# Interface mutations in a nanobody designed against 3-hydroxylacyl-ACP dehydratase

The nanobody covered a surface of helices, strands and loops on 3-hydroxylacyl-ACP dehydratase from Pseudomonadota, where nonpolar side chains lay among histidines and charged residues. All structures and binding outcomes described here were computed, and none was measured.

Target sequence: MTPCPWPIDDLLPHGRPMILIDAVDGYTADGLQASVTVRAGDPFIDRDRGAPAHLAIEWMAQACGAFVGVEARRAGAPVRLGLLLGTRNFAARQPWFPVGTRVGIRVALVYRDGEMGVFDCAVTVAKGSAAGDTVAEAQLTVYQPQDARSLLENDT

Starting nanobody (VHH, 124 residues): EVQLVESGGGLVQPGGSLTLSCAASGFTVSLFPMAWYRQAPGKKRELVAGILVTGITSYMDSVKGRFTISRDNAKNSVYLQMNSLRAEDTAVYYCATDIGDDEDYSPGDDFRLWGQGTLVTVSS

Here is the predicted structure of the unmutated complex.
Amino acid sequence: MTPCPWPIDDLLPHGRPMILIDAVDGYTADGLQASVTVRAGDPFIDRDRGAPAHLAIEWMAQACGAFVGVEARRAGAPVRLGLLLGTRNFAARQPWFPVGTRVGIRVALVYRDGEMGVFDCAVTVAKGSAAGDTVAEAQLTVYQPQDARSLLENDT
Amino acid sequence: EVQLVESGGGLVQPGGSLTLSCAASGFTVSLFPMAWYRQAPGKKRELVAGILVTGITSYMDSVKGRFTISRDNAKNSVYLQMNSLRAEDTAVYYCATDIGDDEDYSPGDDFRLWGQGTLVTVSS
């Protein structure tokens, strides 16, 4: 696991309100580990209940994007927008992650064909008696076109 | 042509309601995060509401319970239902999304594609 030298802001094309990941903790040739703490006042967080479980899909998607962002930074290429095309086998052990929960997001590239990648993704708890337990998982299909204009040229 | 066009703004009394519409052309809204921003005179532009590709929504604290963002994929549009309007809601409202080339991104912008805006004035 290589320590990540870039802040998450440099790895995703989003502005700060839409970046939900706090940091990339490390990466390998085919995977990445990121972290987030559930905070009241952050976008998509319920002040009383915390993060809804399916928000983990967005955490996983942004971790996949960060992995591609690391590849781009290492290659001296621009970070580009990726699209979540599909989610398979999403499972979560609880409907909410309370405010104050610290979680790790691990993504691993399983298959890549051109502009498409399939990632196995998991969310783990970083603290407490459930530390190291997987609390959510999914397989994500992401698409990053070399030229986003193919998505933009569907003018009517 | 890729664009966002807002409509539905106007003058309304406190306590009233408006529905803002954002019609998208040249791309499919369901594939991108969509957001409503607003800017009052002399203020920084602020995020009012957002909707993720997954359908998860978010709202700034001062509008929670009063505003609802929604998406209609068949009409390729995003809406902001604004209820119980207050004087502090007076602003130009913008629809935005993160689509475009890296060269379209300006430092300080949250998103790359913006509409022209629609004015909402809440006044007695």
């Amino acid at each position: 696991m290589t320590p990540c030298p870039w802040p998450i802001d440099d790895l995703l094309p989003h502005g700060r309100p839409m970046i939900l990941i706090d940091a990339v903790d490390g990466y390998t040739a085919d995977g990445l580990q990121a972290s987030v703490t559930v905070r009241a006042g952050d976008p998509f967080i319920d002040r009383d209940r915390g993060a809804p479980a399916h928000l983990a899909i967005e955490w996983m998607a942004q971790a996949c994007g960060a992995f591609v962002g690391v590849e781009a930074r290492r290659a001296g290429a621009p970070v580009r927008l990726g699209l979540l095309l599909g989610t398979r086998n999403f499972a979560a052990r609880q409907p909410w992650f309370p405010v104050g929960t610290r979680v790790g997001i691990r993504v691993a590239l399983v298959y890549r064909d051109g502009e498409m990648g399939v990632f196995d993704c998991a969310v783990t708890v970083a603290k407490g008696s459930a530390a190291g337990d997987t609390v959510a998982e999914a397989q994500l299909t992401v698409y990053q076109p070399q030229d986003a204009r193919s998505l933009l040229e569907n003018d009517t | 042509e890729v664009q966002l066009v807002e409509s539905g703004g106007g003058l309304v009394q406190p306590g009233g309601s408006l529905t803002l519409s954002c019609a998208a052309s040249g791309f499919t809204v369901s594939l991108f995060p969509m957001a409503w921003y607003r800017q009052a005179p002399g203020k920084k532009r602020e995020l009012v509401a957002g909707i993720l590709v997954t359908g998860i929504t978010s709202y700034m604290d001062s509008v929670k319970g009063r505003f609802t963002i929604s998406r209609d994929n068949a009409k390729n549009s995003v809406y902001l239902q604004m209820n119980s309007l207050r004087a502090e809601d007076t602003a130009v409202y913008y629809c935005a999304t993160d689509i475009g080339d890296d060269e379209d991104y300006s430092p300080g912008d949250d998103f790359r594609l913006w509409g022209q805006g629609t004015l909402v004035t809440v006044s007695s």

Residues were numbered sequentially along each chain, without an antibody numbering scheme. All mutations were in the binder, and each design was built on the current lead, initially the starting nanobody.

## Isoleucine 99 to alanine and tyrosine 105 to tryptophan

Ile99 and Tyr105 in CDR3 became alanine and tryptophan. Their original contacts were unknown because the starting nanobody could not be placed reliably. This variant was expected to bind more strongly than the start and became the current lead. Trp105 rested against target Pro13 and His14, while Ala99 only grazed target Leu152. The broad indole plausibly suited the two target rings, although this design alone could not separate the mutations.

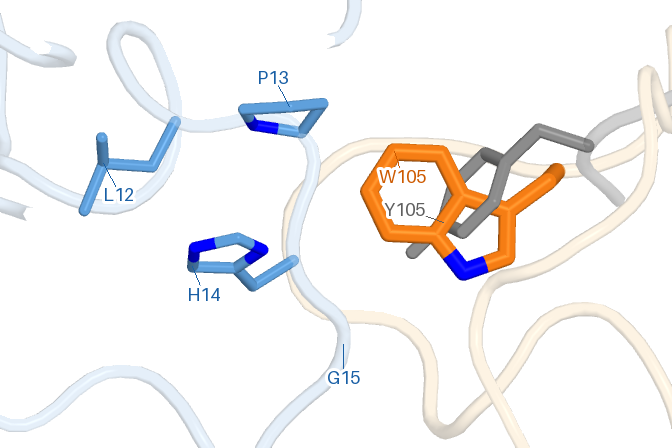
Tyrosine 105 to tryptophan beside target Leu12 to Gly15, with the old side chain gray, the new one orange and target residues blue. Here and below, any dashes link polar atoms that lie close in one sampled model; a bond that most other predictions lack is treated as absent in the text.

## Phenylalanine 32 to tyrosine

Phe32 in CDR1, which contacted target Leu81 and Leu152, became tyrosine. Judged against the current lead, the variant's predicted hold was firmer, and the mutation was kept. Tyr32 retained only the target Leu81 contact, and a salt bridge between binder Lys64 and target Asp46 disappeared. These contacts did not explain the gain.

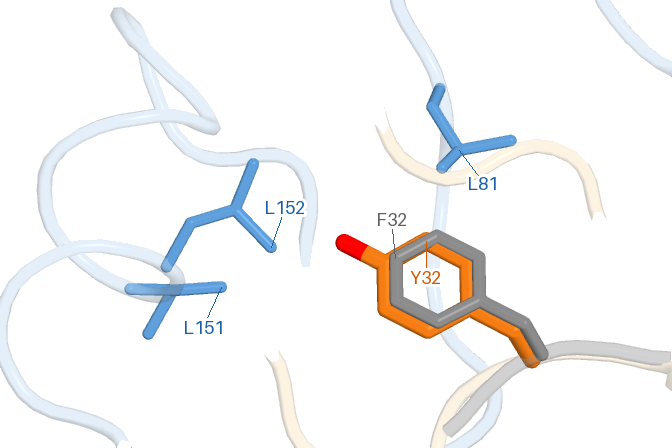
Phenylalanine 32 to tyrosine, with target Leu81, Leu151 and Leu152.

## Tryptophan 105 to tyrosine

Trp105, lying against target Pro13 and His14, was returned to tyrosine. This binder fell far short of the current lead in modelled binding, so tryptophan stayed. Tyr105 found no consistent partner. Binder Pro107 lost target Asp9, and binder Asp109 lost its backbone hydrogen bond with target Arg16, although binder Asp110 gained contact with target Arg16 and Pro17. The reversion isolated position 105 and suggested that the larger ring anchored the surrounding loop.

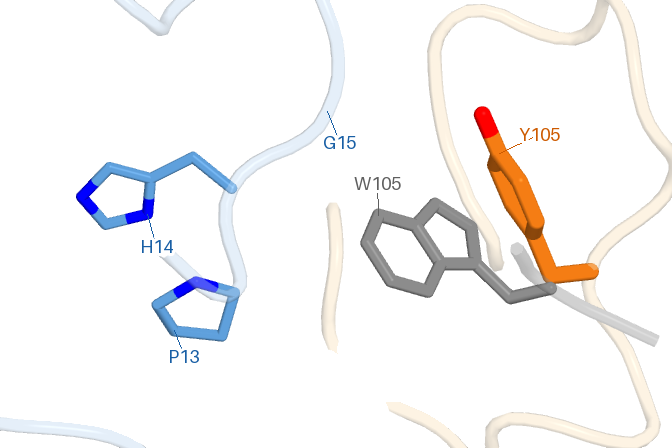
Tryptophan 105 to tyrosine, with target Pro13, His14 and Gly15.

## Aspartate 98 to asparagine

Asp98 in CDR3, which contacted target His14 and hydrogen-bonded to the backbone of target Gly15, became asparagine. The mutation sharply lowered predicted binding and was discarded. The nanobody no longer had a reliable placement. Because asparagine is nearly the same size, the loss pointed to the charged carboxylate, a stronger acceptor for a backbone NH than a neutral amide.

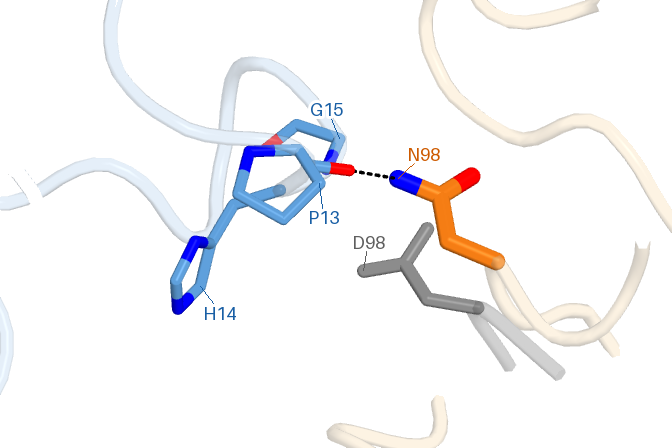
Aspartate 98 to asparagine, with target Pro13, His14 and Gly15.

## Valine 53 to isoleucine and serine 58 to tryptophan

In CDR2, Val53 became isoleucine and Ser58 became tryptophan. The valine had brushed target Leu84, while the serine had contacted target Phe44 and hydrogen-bonded to its backbone. After these mutations, the binder showed a large loss in computed affinity relative to the current lead, and neither was kept. Its position became uncertain. Tryptophan may have crowded a site suited to a small hydroxyl group, but Ile53 could also have contributed.

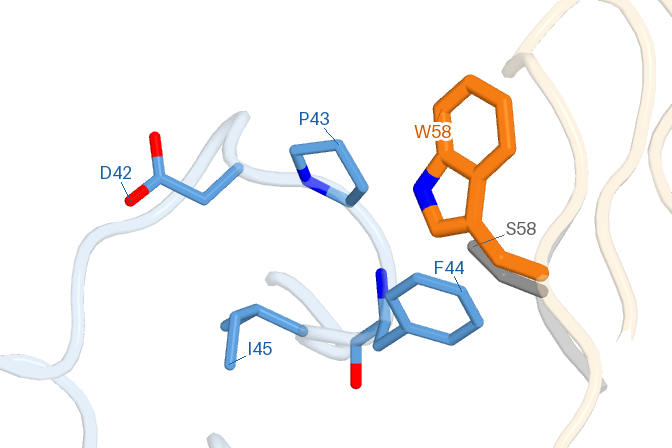
Serine 58 to tryptophan, with target Asp42, Pro43, Phe44 and Ile45.

## Aspartate 98 to serine

Asp98, the partner of target His14 and Gly15, was changed to serine. Per the model, binding moved steeply downward from the current lead, and aspartate was retained. No dependable complex emerged. Serine is shorter than asparagine but likewise neutral, supporting the inference that polarity alone could not replace the carboxylate.

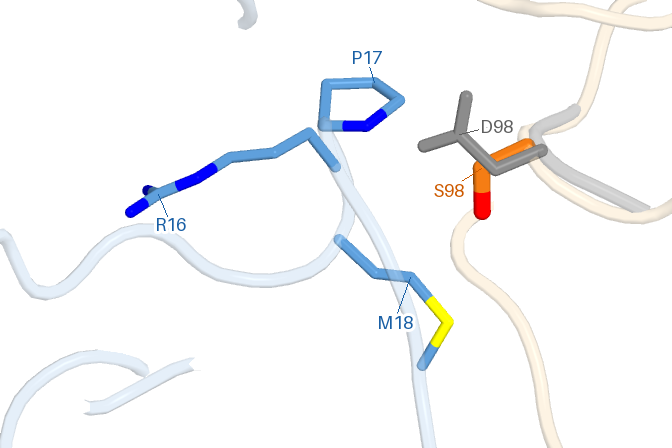
Aspartate 98 to serine, with the old binder laid onto the new pose beside target Arg16, Pro17 and Met18.

## Threonine 57 to tyrosine and proline 107 to tyrosine

Tyrosines replaced Thr57 in CDR2, which lightly touched target Phe44, and Pro107 in CDR3, which rested on target Asp9. Binding was expected to be much weaker than the current lead's, and the design was dropped. New contacts could not be assigned with confidence. Added bulk at either site, or loss of proline's backbone constraint, may have been responsible.

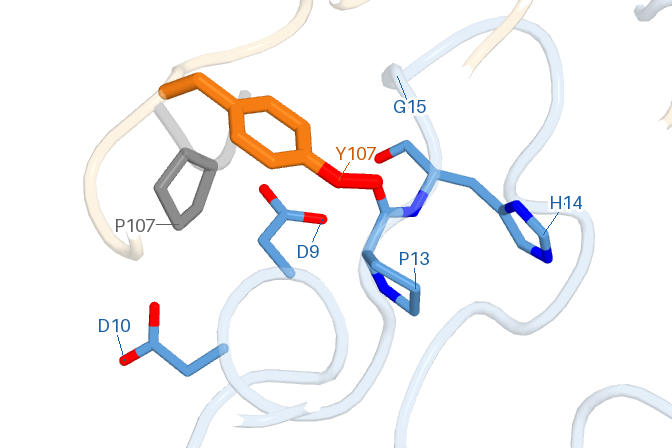
Proline 107 to tyrosine, with target Asp9, Asp10 and Pro13 to Gly15.

## Aspartate 110 to lysine

Asp110 in CDR3, in marginal contact with target Gly15, Arg16 and Pro17, became lysine. Against the current lead, the modelled hold was far looser, so aspartate stayed. The binding geometry was left unresolved. Placing a positive charge near target Arg16 plausibly turned attraction into repulsion, which can matter even without close packing.

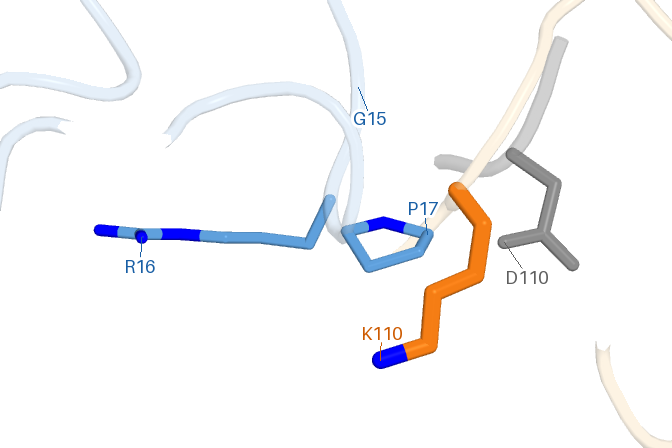
Aspartate 110 to lysine, with target Gly15, Arg16 and Pro17.

## Threonine 57 to tryptophan and proline 107 to tyrosine

Thr57, at the edge of target Phe44, became tryptophan, and Pro107, against target Asp9, became tyrosine. This binder greatly underperformed the current lead in predicted binding and was set aside. It could not be positioned reliably. A different aromatic at 57 gave no rescue, consistent with either crowding there or a need for proline at 107.

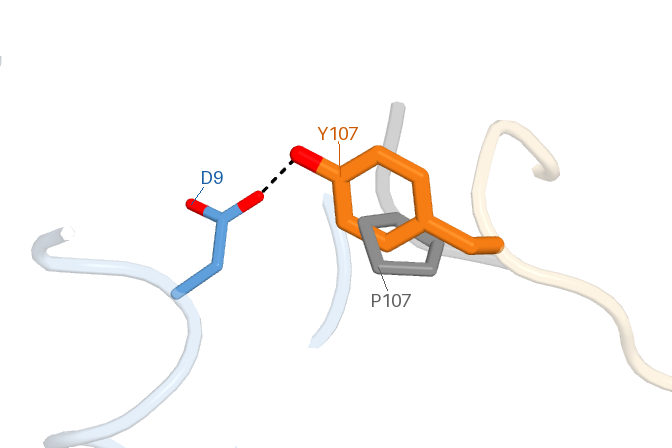
Proline 107 to tyrosine, with the old binder laid onto the new pose beside target Asp9.

## Glycine 108 to aspartate

Gly108 in CDR3, which skimmed target Asp9 and Arg16, became aspartate. The mutation lowered computed binding and was not retained. Asp108 had no persistent partner. Binder Pro107 lost target Asp9, and binder Asp109 lost its backbone bond to target Arg16. Binder Asp110 instead made a backbone hydrogen bond with target Gly15 and contacted target Pro17. The loop apparently shifted, perhaps because it needed glycine's flexibility or was repelled by target Asp9.

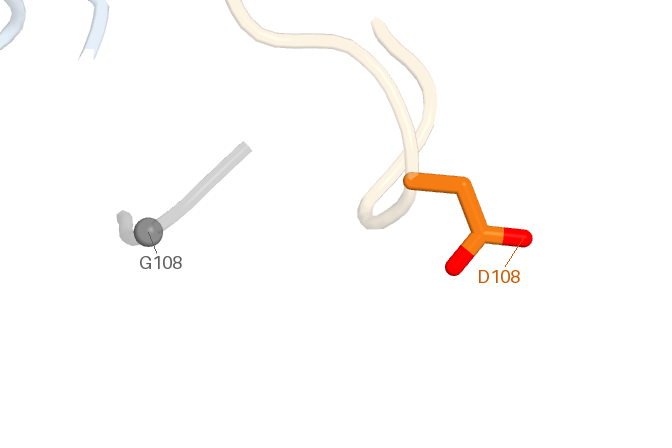
Glycine 108 to aspartate, with the old binder laid onto the new pose and no target residue near enough to draw.

## Arginine 112 to glycine

Arg112 in CDR3, hydrogen-bonded to the backbone of target Pro13, became glycine. Afterward, the binder showed a large loss in predicted affinity relative to the current lead, and arginine was kept. No trustworthy arrangement was found. Removing the side chain probably cost that hydrogen bond and may also have loosened the loop.

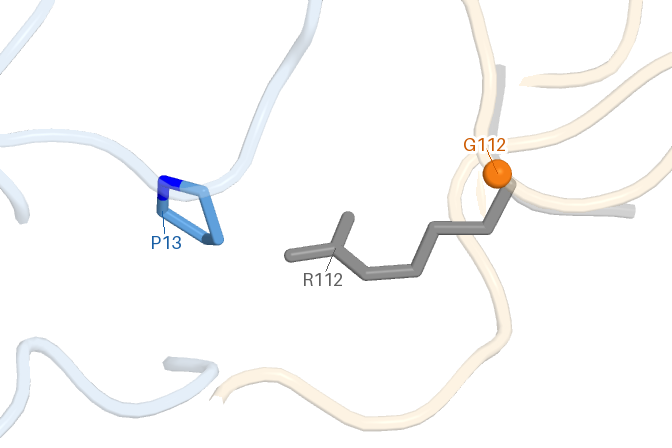
Arginine 112 to glycine, with target Pro13.

## Phenylalanine 27 to leucine and aspartate 101 to threonine

Phe27 in CDR1, against target Leu152, became leucine, and Asp101 in CDR3, just reaching target Arg149, became threonine. Modelled binding moved downward from the current lead, and both were discarded. Thr101 settled against target Arg149 and binder Asp98 gained a hydrogen bond to target His14, but Leu27 scarcely reached target Leu152 and binder Pro107 lost target Asp9. Reduced packing or the loss of a negative charge near the arginine may have outweighed the gains.

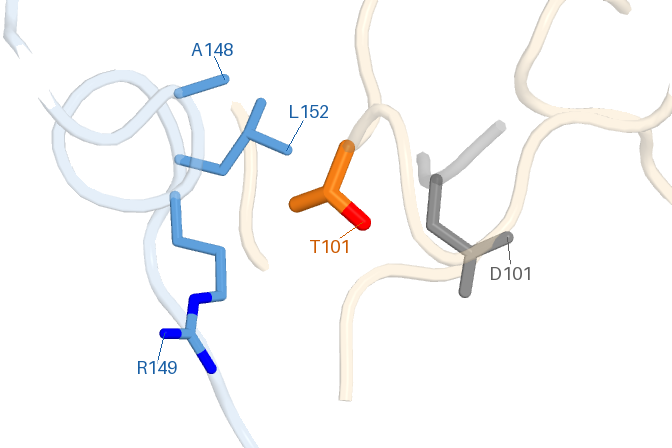
Aspartate 101 to threonine, with target Ala148, Arg149 and Leu152.

## Serine 58 to methionine and aspartate 110 to histidine

Ser58, bonded to the backbone of target Phe44, became methionine, and Asp110, bordering target Gly15 to Pro17, became histidine. Expected binding was far weaker than the current lead's, and the pair was rejected. The interface was too uncertain to describe. As in earlier designs at these positions, the missing hydroxyl or negative charge could have mattered, but their shares were unknown.

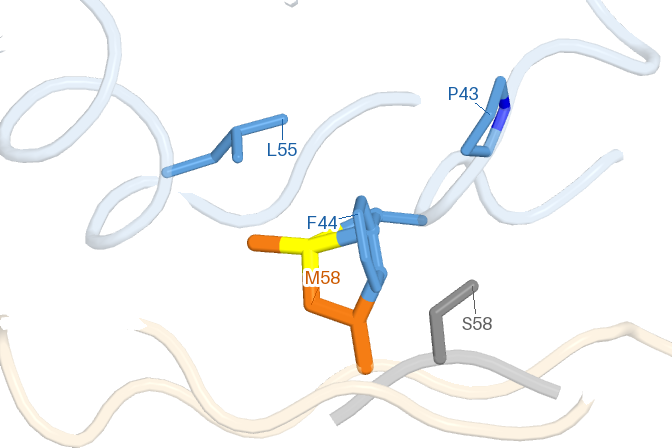
Serine 58 to methionine, with target Pro43, Phe44 and Leu55.

## Threonine 57 to tryptophan and proline 107 to histidine

Thr57, grazing target Phe44, became tryptophan, while Pro107, on target Asp9, became histidine. The predicted hold was much looser than that of the current lead, which remained unchanged. No clear placement emerged. All three designs replacing Pro107 also carried an aromatic at 57, so loop disruption could not be distinguished from crowding in CDR2.

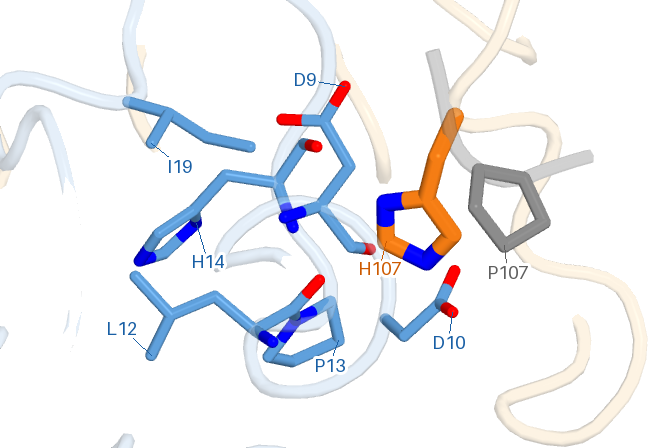
Proline 107 to histidine, with target Asp9, Asp10, Leu12 to His14 and Ile19.

## Serine 106 to glutamate and phenylalanine 111 to methionine

In CDR3, Ser106, which lacked a regular target partner, became glutamate, and Phe111, against target Met18, became methionine. This binder outperformed the current lead in computed binding and replaced it. Met111 still contacted target Met18, and Glu106 remained unengaged. A flexible methionine might have fitted better, or the added charge might have helped at a distance, but the contacts did not settle the question.

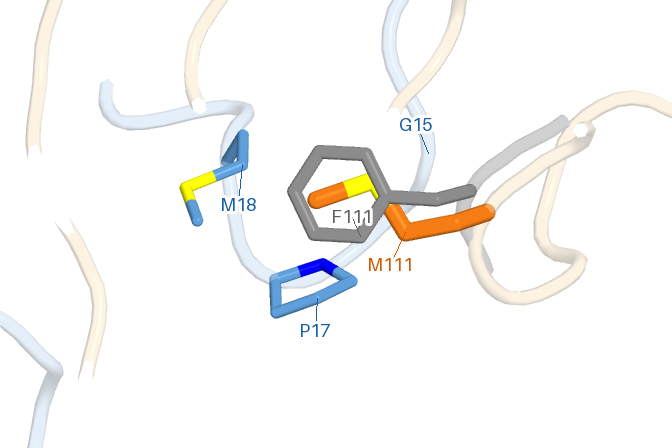
Phenylalanine 111 to methionine, with target Gly15, Pro17 and Met18.

## Isoleucine 56 to phenylalanine

Ile56 in CDR2, seated on target His54 and Leu55, became phenylalanine. The mutation reduced predicted binding, so isoleucine stayed. Phe56 kept both partners and added target Phe44 and Pro52. The wider contact did not account for the loss, though the rigid ring may have fitted less comfortably than a branched aliphatic chain.

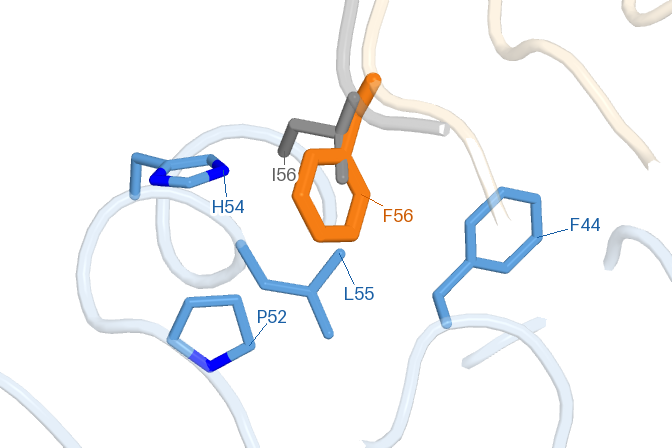
Isoleucine 56 to phenylalanine, with target Phe44, Pro52, His54 and Leu55.

## Threonine 54 to isoleucine

Thr54 in CDR2, which contacted target Ile57, became isoleucine. After this mutation, the binder showed a gain in modelled affinity over the current lead and was carried forward. Ile54 kept the same partner, while binder Ile56, Ser58 and Arg112 gained packing against target Phe44, Pro43 and Pro13, respectively. Exchanging a hydroxyl for hydrocarbon probably suited the nonpolar neighbor while preserving the branched shape.

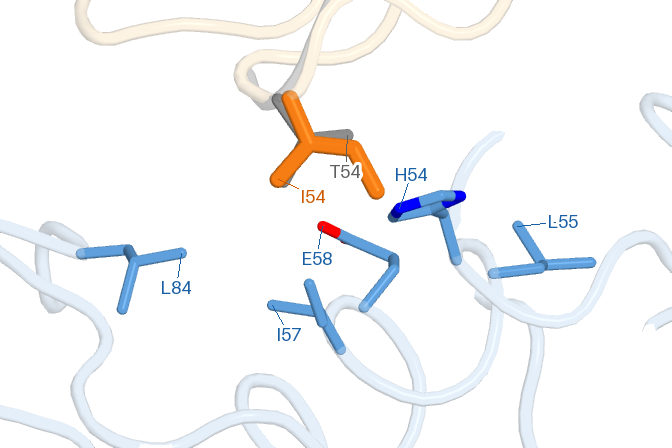
Threonine 54 to isoleucine, with target His54, Leu55, Ile57, Glu58 and Leu84.

## Leucine 31 to arginine

Leu31 in CDR1, against target Leu83, became arginine. Per the model, binding moved upward from the current lead, and the mutation was adopted. Arg31 hydrogen-bonded to the backbone of target Leu84, while target His14 gained packing from binder Pro33 and a hydrogen bond from binder Asp98. Arginine's long side chain likely reached a backbone acceptor that leucine could not use.

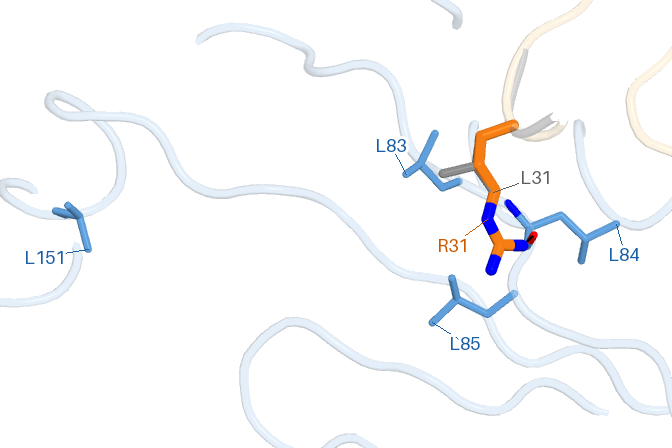
Leucine 31 to arginine, with target Leu83, Leu84, Leu85 and Leu151.

## The resulting nanobody

The Arg31 design was the best overall, with far stronger predicted binding than the start and a confidently modelled interface. It differed from the start at Arg31, Tyr32, Ile54, Ala99, Trp105, Glu106 and Met111.

Final sequence: EVQLVESGGGLVQPGGSLTLSCAASGFTVSRYPMAWYRQAPGKKRELVAGILVIGITSYMDSVKGRFTISRDNAKNSVYLQMNSLRAEDTAVYYCATDAGDDEDWEPGDDMRLWGQGTLVTVSS

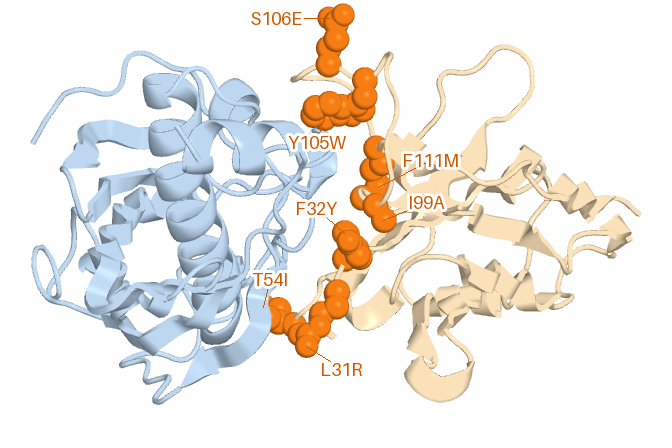
The whole final complex, with the target pale blue, the binder pale orange and side chains that differ from the start as orange spheres.

## What the predictions favored

Along target Pro13 to Met18, the predictions favored a CDR3 combining ring packing with hydrogen bonds to the target backbone. Single mutations supported aspartate at binder positions 98 and 110, tryptophan at 105, glycine at 108 and arginine at 112. Binder Pro107, Asp109 and Met111 completed this patch against target Asp9, Arg16 and Met18, respectively.

In CDR2, they favored branched aliphatic side chains at 54 and 56, facing target Phe44, His54, Leu55 and Ile57. Binder Leu52 added packing, and the small Ser58 bonded to the backbone of target Phe44. In CDR1, they favored a long hydrogen-bond donor at 31 and tyrosine at 32 beside the leucine-rich target strand. The framework also took part, with binder Leu47 against target Pro43 and binder Asp61 forming a salt bridge to target Arg47.

The predictions argued against neutralizing binder position 98, reversing the charge at 110, shrinking 105 or 112, and placing aspartate at 108 or phenylalanine at 56. Larger residues at 57 and 58, replacement of Pro107, and Leu27 with Thr101 were disfavored only in paired mutations, so their individual costs remained uncertain. Additional contacts alone did not ensure stronger predicted binding.